The target is an Hpt domain-containing protein from Treponema parvum, possibly a single domain of it.

Target sequence: MDLQILDVKQAMDMVDNDESLFTILLEGFLTDTQFDKDRLAELIKQKKFEEAASSVHRVKGAARQLCAQQLAAKGQELEDLLRRKSDEDAALKAKEFFDLYDKTRKIMSDELRRLK

Starting nanobody, numbered sequentially along the chain: EVQLQASGGGLVQPGGSLRLSCAASGINLSDYILSWYRQAPGKQREVVATILPEGRLLYQDSVEGRFTISRDMAKNTVYLQMNSLKPEDTAVYFCNALRMGPLPGFYWGQGTQVTVSS

Here is the predicted structure of the unmutated complex.
């Protein structure tokens, strides 16, 4: 199965094609200021794995709500690694997650602009 | 089964306040995206306020600062506090619960009329 960065068709299907709800959920994701890539990288460097995992978990949940399939999958991988308290490749996996997060936000921003 | 019952509507003058209630049964509120919608005469239904499972609040721009969504887990009830009401807020208000994932659910309550008129 080829995961999409943002599966707009699936997300609309899940909200019964309600554009107003989809719009408010997109706005919610884009205005969420609680996720900070620099803070997550620092938490991993300090081996604060449970706090790091909780931050990733929150983003993963939001990504699932919007059918951002790749971000949700990468978030699950990173969360599992952090909860096992393994620092092997944690910095690399976090970097991949950050890059995908940025791409996901850009696509969501483009979609929000199209709906307005 | 899942039931949502909205109440608390009425007639109010501009600048007034109302509190809507949505009593839920058959669900755990913390598992759902909970929203208030409104539908004005001749208009499409639109979301005005949403509370996410984790508690984050989201509002339509036109009501932000005037409306407050909240939930009471003990009473299994969702609320919409509406302040500084305007004639443009006149509509039937509905509550909605959405659960995403392997067992999705999308449930509507009965509407309650809000009329803002001098």

All structures and binding outcomes here are computational predictions, and none has been measured.

## Tyrosine at 106

What does F106Y, in the binder's CDR3, do to the starting design, which serves as the reference? Predicted affinity is about the same. F106 lies against target V15 and D16. Tyrosine stays against D16 and hydrogen-bonds to the V15 backbone, but the new bond brings no clear gain, and the reference keeps F106.

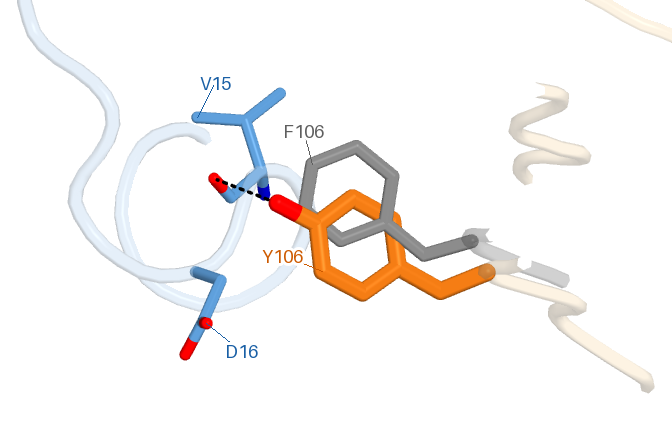
F106Y beside target V15 and D16, with the old side chain gray, the new one orange and target residues blue. The close-ups each come from a single predicted structure, whose polar contacts are dashed; the text counts only contacts that most of the models share.

## Phenylalanine at 56

How does the binder respond to R56F in CDR2? Predicted binding is weaker. R56 forms a salt bridge with target D32 and hydrogen-bonds to T31 and the G28 backbone. The variant cannot be placed reliably, but a phenyl ring can make none of these bonds, which probably explains the loss.

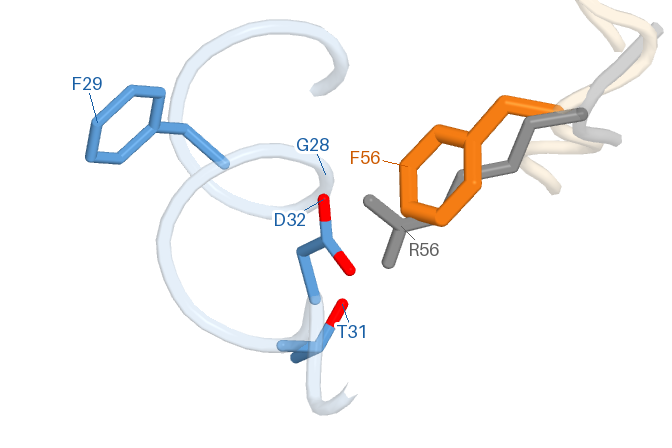
R56F laid onto the earlier pose, near target G28, F29, T31 and D32.

## Asparagine at 50

What follows from T50N, also in CDR2? Predicted affinity decreases sharply. T50 only grazes target L21 and I24, and the variant's position is uncertain. A more polar amide may sit poorly beside these hydrophobic residues.

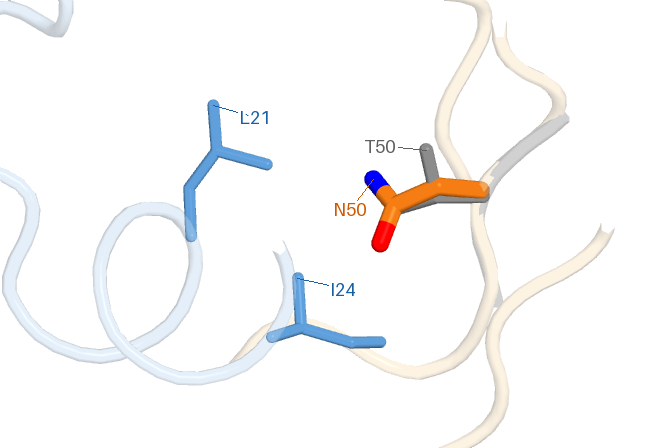
T50N laid onto the earlier pose, near target L21 and I24.

## Valine at 58

Does shortening a CDR2 side chain with L58V matter? It is predicted to destabilize the complex. The binder's L58 rests on target I24 and G28, where the lack of a glycine side chain allows a close approach. No dependable model emerges, but valine may be too short to cover this surface.

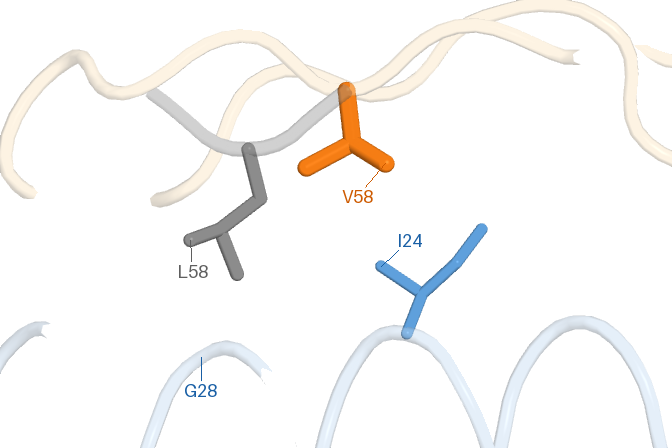
L58V with target I24 and G28.

## Aspartate at 50

What if the binder gains a charge through T50D? Predicted binding is much weaker, and the arrangement of the complex is unresolved. Target L21 and I24 offer nothing to compensate a carboxylate. Taken with T50N, this suggests that strongly polar groups are costly here, charged or not.

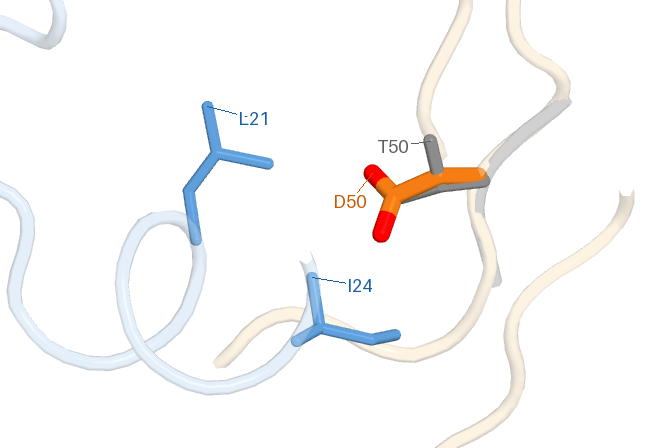
T50D laid onto the earlier pose, near target L21 and I24.

## Glutamate at 98

How does L98E in CDR3 fare? It is predicted to be very harmful. L98 lies at the edge of contact with target M14, V15 and L21. The variant has no trustworthy placement, though glutamate would plausibly give up water here without finding a polar partner.

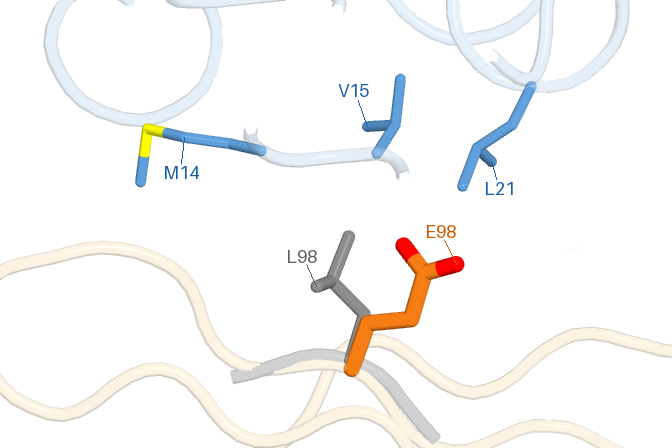
L98E laid onto the earlier pose, near target M14, V15 and L21.

## Tyrosine at 54

What is the effect of E54Y in CDR2? Predicted affinity decreases. E54 only brushes target Q65, and the tyrosine variant is not modelled with confidence, so the contacts leave the loss unexplained.

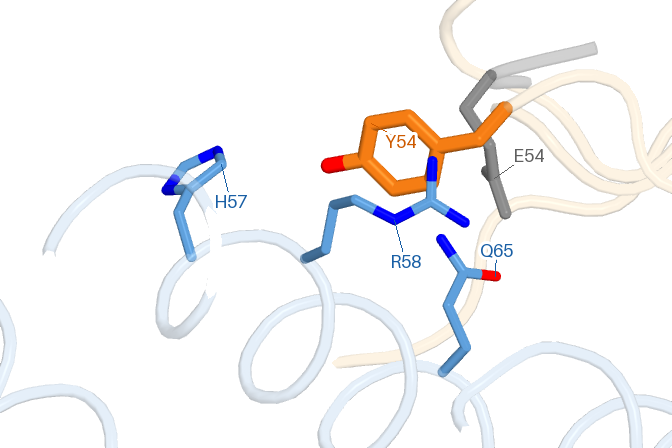
E54Y with target H57, R58 and Q65.

## Another ring at 56

Can R56Y, with its hydroxyl, stand in for the binder's arginine? The substitution is predicted to weaken binding. Its geometry is uncertain, and although tyrosine can donate a hydrogen bond, it cannot form a salt bridge with target D32. Both aromatic substitutions hint that this position prefers a flexible, positive side chain.

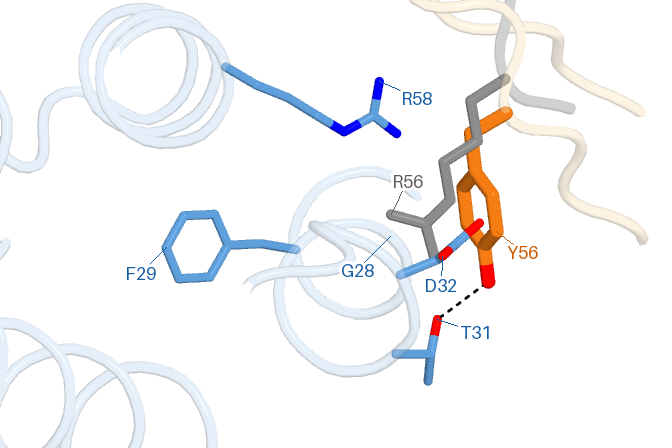
R56Y with target G28, F29, T31, D32 and R58.

## Alanine at 58

What happens when L58A trims the binder's leucine to a methyl group? The complex is predicted to be less stable, with no reliable structure to inspect. As with valine, the likely cost is lost hydrophobic coverage of target I24 and G28.

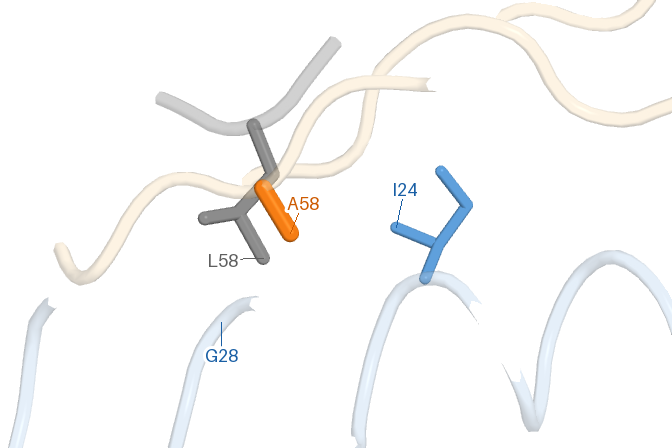
L58A with target I24 and G28.

## Tryptophan at 98

How does the binder take the larger side chain of L98W? Predicted binding is weaker, though the drop is smaller than with glutamate. The model is inconclusive, but tryptophan may be too bulky for the space by target M14, V15 and L21. Both size and nonpolar character seem to matter here.

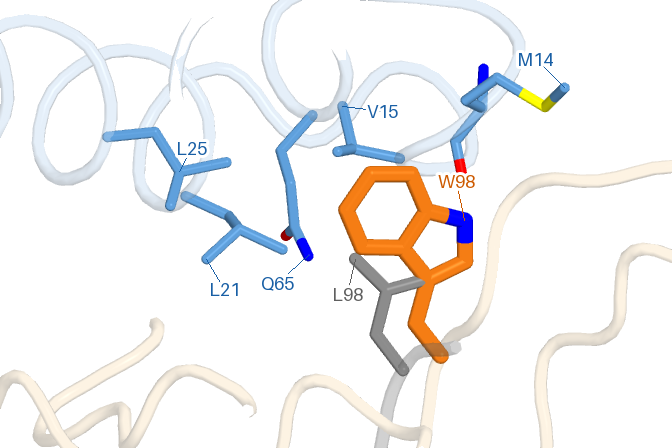
L98W with target M14, V15, L21, L25 and Q65.

## Asparagine at 106

What comes of replacing the CDR3 ring through F106N? Predicted affinity increases, and this design becomes the reference. Asparagine gives up the ring's packing against target V15 and D16 and hydrogen-bonds to D16. Elsewhere, binder L98 settles against V15, while binder D61 comes near target E27, a potentially repulsive pairing.

Since tyrosine also made a hydrogen bond without a gain, the benefit may come from a small polar group that suits D16 and lets the neighboring residues adjust.

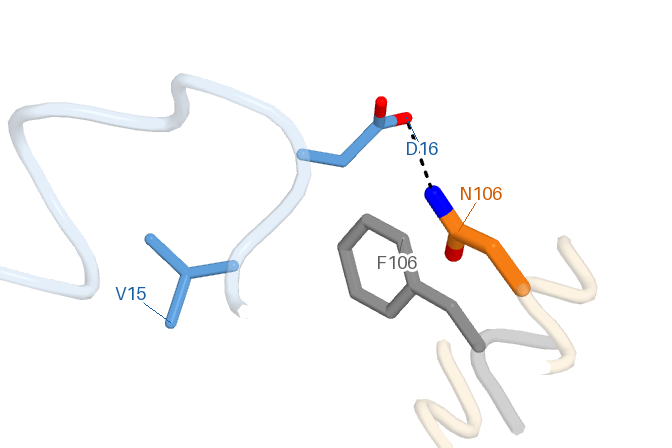
F106N with target V15 and D16.

## Lysine at 56

With N106 in place, what does R56K do? It is predicted to be harmless, with no clear advantage, so R56 stays. In the model of this reference, R56 has only marginal contact with target D32, A62 and Q65. Lysine makes a salt bridge with D32 and a hydrogen bond to the G28 backbone, much as arginine did at the start. Tolerance of lysine, but of neither ring, points to positive charge as the useful feature.

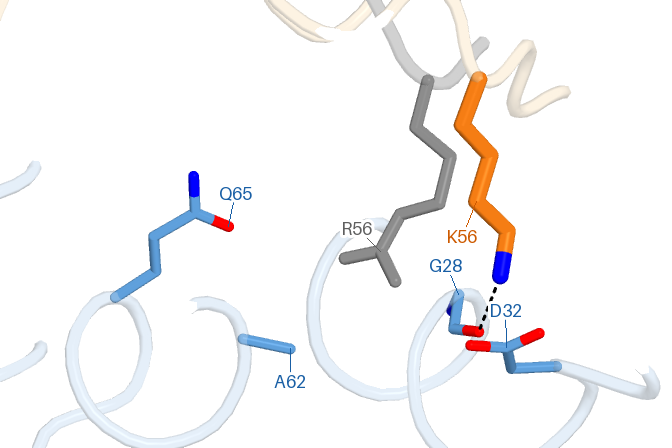
R56K with target G28, D32, A62 and Q65.

## Aspartate at 54

Is E54D, which keeps the binder's charge, an equivalent swap? It is predicted to destabilize the complex. In the current reference, E54 hydrogen-bonds to target Q65. Aspartate, one methylene shorter, loses that bond and only skims target R58, so reach appears to matter as well as charge.

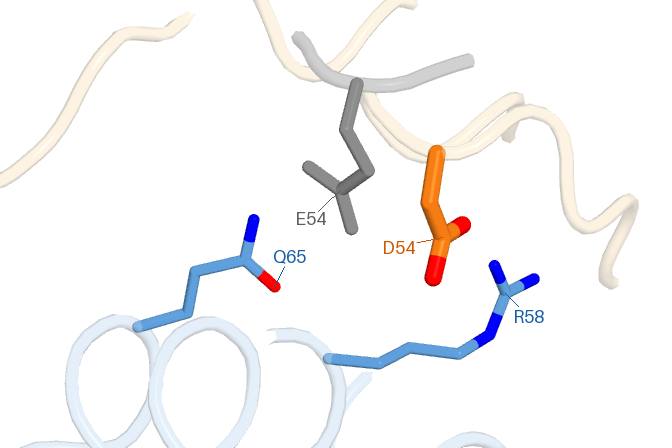
E54D with target R58 and Q65.

## Methionine at 35

What does S35M in CDR1 bring? Predicted affinity falls steeply. S35 makes only faint contact with target L21, and the variant's docking is uncertain. Methionine would suit a leucine neighbor chemically, so the trouble may be a lack of room.

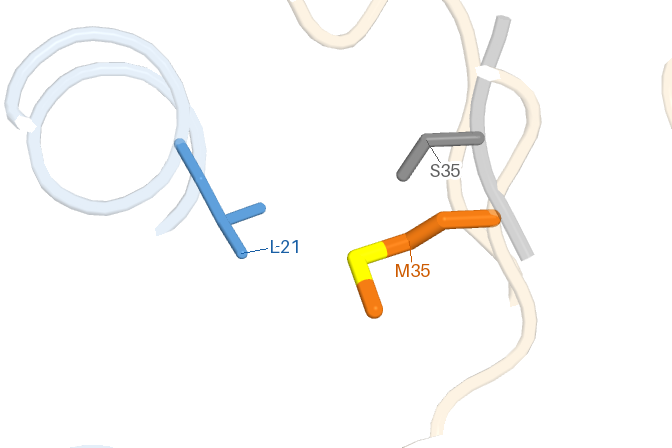
S35M with target L21.

## Tyrosine at 52

How does L52Y in CDR2 turn out? It is predicted to destabilize the complex severely. L52 lightly contacts target L25 and Q65, and the variant has no convincing placement. A larger, rigid ring may crowd these residues, a reminder that light contact need not mean spare space.

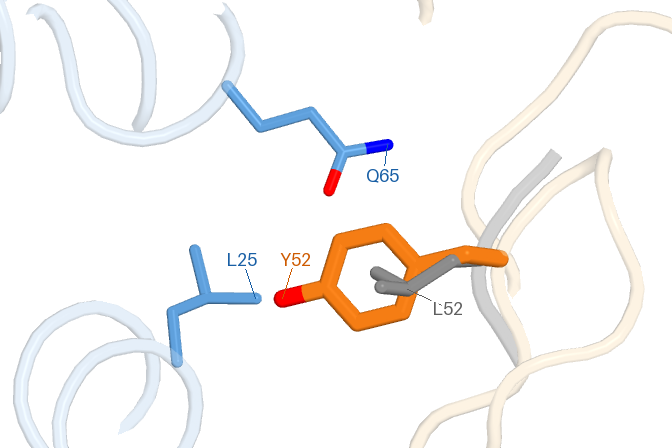
L52Y laid onto the earlier pose, near target L25 and Q65.

## Glycine at 54

What if E54G removes the binder's side chain altogether? Predicted binding is far weaker. The resulting model is unreliable, but glycine cannot supply the side-chain hydrogen bond to target Q65 and may also loosen CDR2. With tyrosine and aspartate also losing ground, glutamate seems to offer a suitable mix of length and polarity.

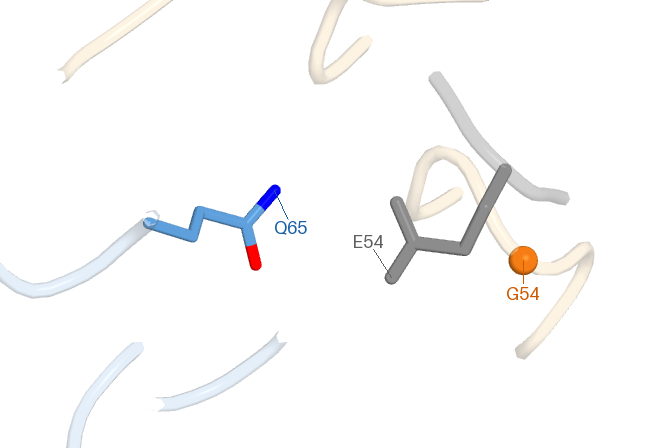
E54G with target Q65.

## Glutamine at 100

What does M100Q change in CDR3? It is predicted to stabilize the complex and is carried into the reference alongside F106N. M100 lies against target M14 and Q65. Glutamine, of similar length, keeps the M14 contact and adds a hydrogen bond to the Q65 backbone. The gain probably comes from adding a polar bond while preserving packing.

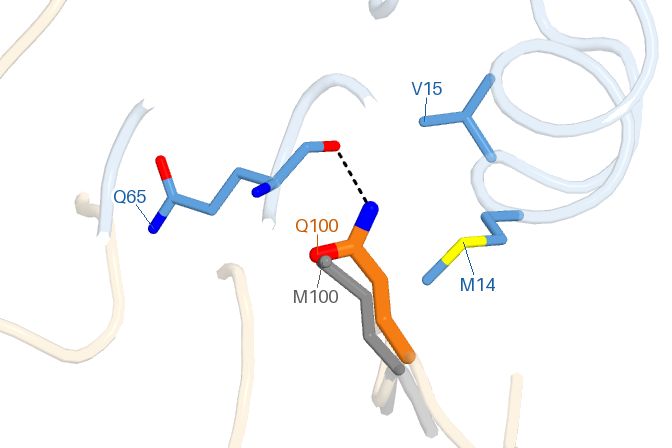
M100Q with target M14, V15 and Q65.

## Phenylalanine at 101

And what of G101F, next door in CDR3? Predicted binding is stronger, and the substitution is kept. G101 hardly reaches target M14, whereas phenylalanine sits against both M14 and R64. The ring likely covers surface that glycine left open, since both methionine and the long arginine side chain can pair well with an aromatic face.

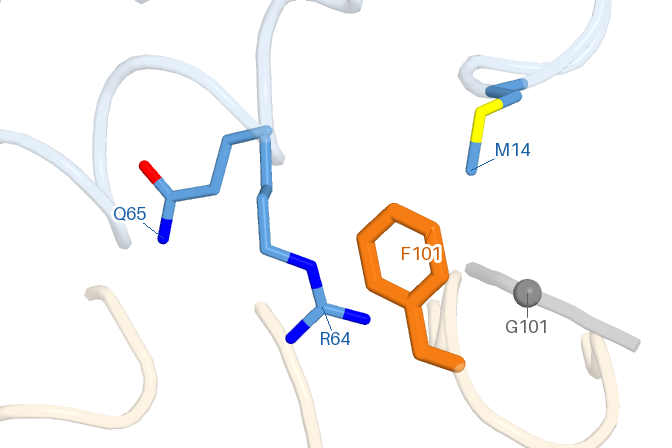
G101F with target M14, R64 and Q65.

## The resulting design

The best design overall carries M100Q+G101F+F106N, all in CDR3. Its predicted binding is much stronger than that of the starting nanobody, and its interface is modelled with moderate confidence.

Final sequence: EVQLQASGGGLVQPGGSLRLSCAASGINLSDYILSWYRQAPGKQREVVATILPEGRLLYQDSVEGRFTISRDMAKNTVYLQMNSLKPEDTAVYFCNALRQFPLPGNYWGQGTQVTVSS

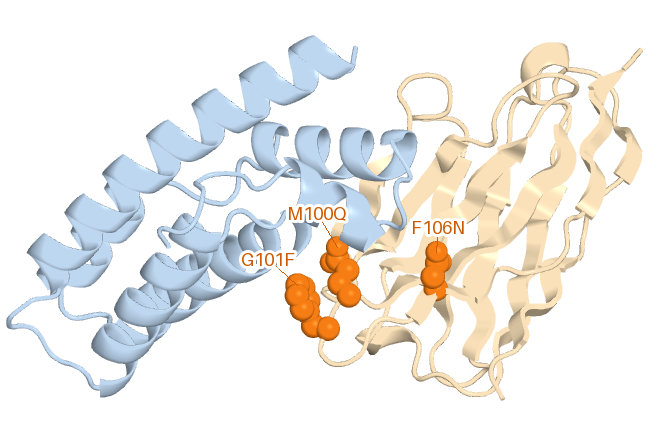
The whole final complex, with the target pale blue, the binder pale orange and the side chains that differ from the start as orange spheres.

## What this target wants

In CDR3, the predictions favor a small polar side chain at 106 to bond with target D16, leucine at 98 against V15, glutamine at 100 to touch M14 and bond with the Q65 backbone, and an aromatic ring at 101 over M14 and R64.

In CDR2, they favor arginine or lysine at 56, facing target D32 and G28; R56 makes its salt bridge and backbone bond again in the final model. Position 58 does best with the full reach of leucine, which covers target I24, L25 and G28, and position 54 with glutamate, although its bond to Q65 is not a constant feature of the models.

The binder's framework contributes too: Y37 hydrogen-bonds to target D18, and V47 lies against S20 and I24, with a backbone hydrogen bond to S20. Neither was varied, nor was binder D61, whose closeness to target E27 remains a possible liability.

The predictions disfavor strongly polar or acidic groups at binder position 50 and an acid at 98, both near the target's hydrophobic residues. They also disfavor added bulk at 35, 52 and 98, aromatic rings at 54 and 56, and shorter side chains at 54 and 58. Several of these positions make only slight contact, yet changing them carries a large predicted cost.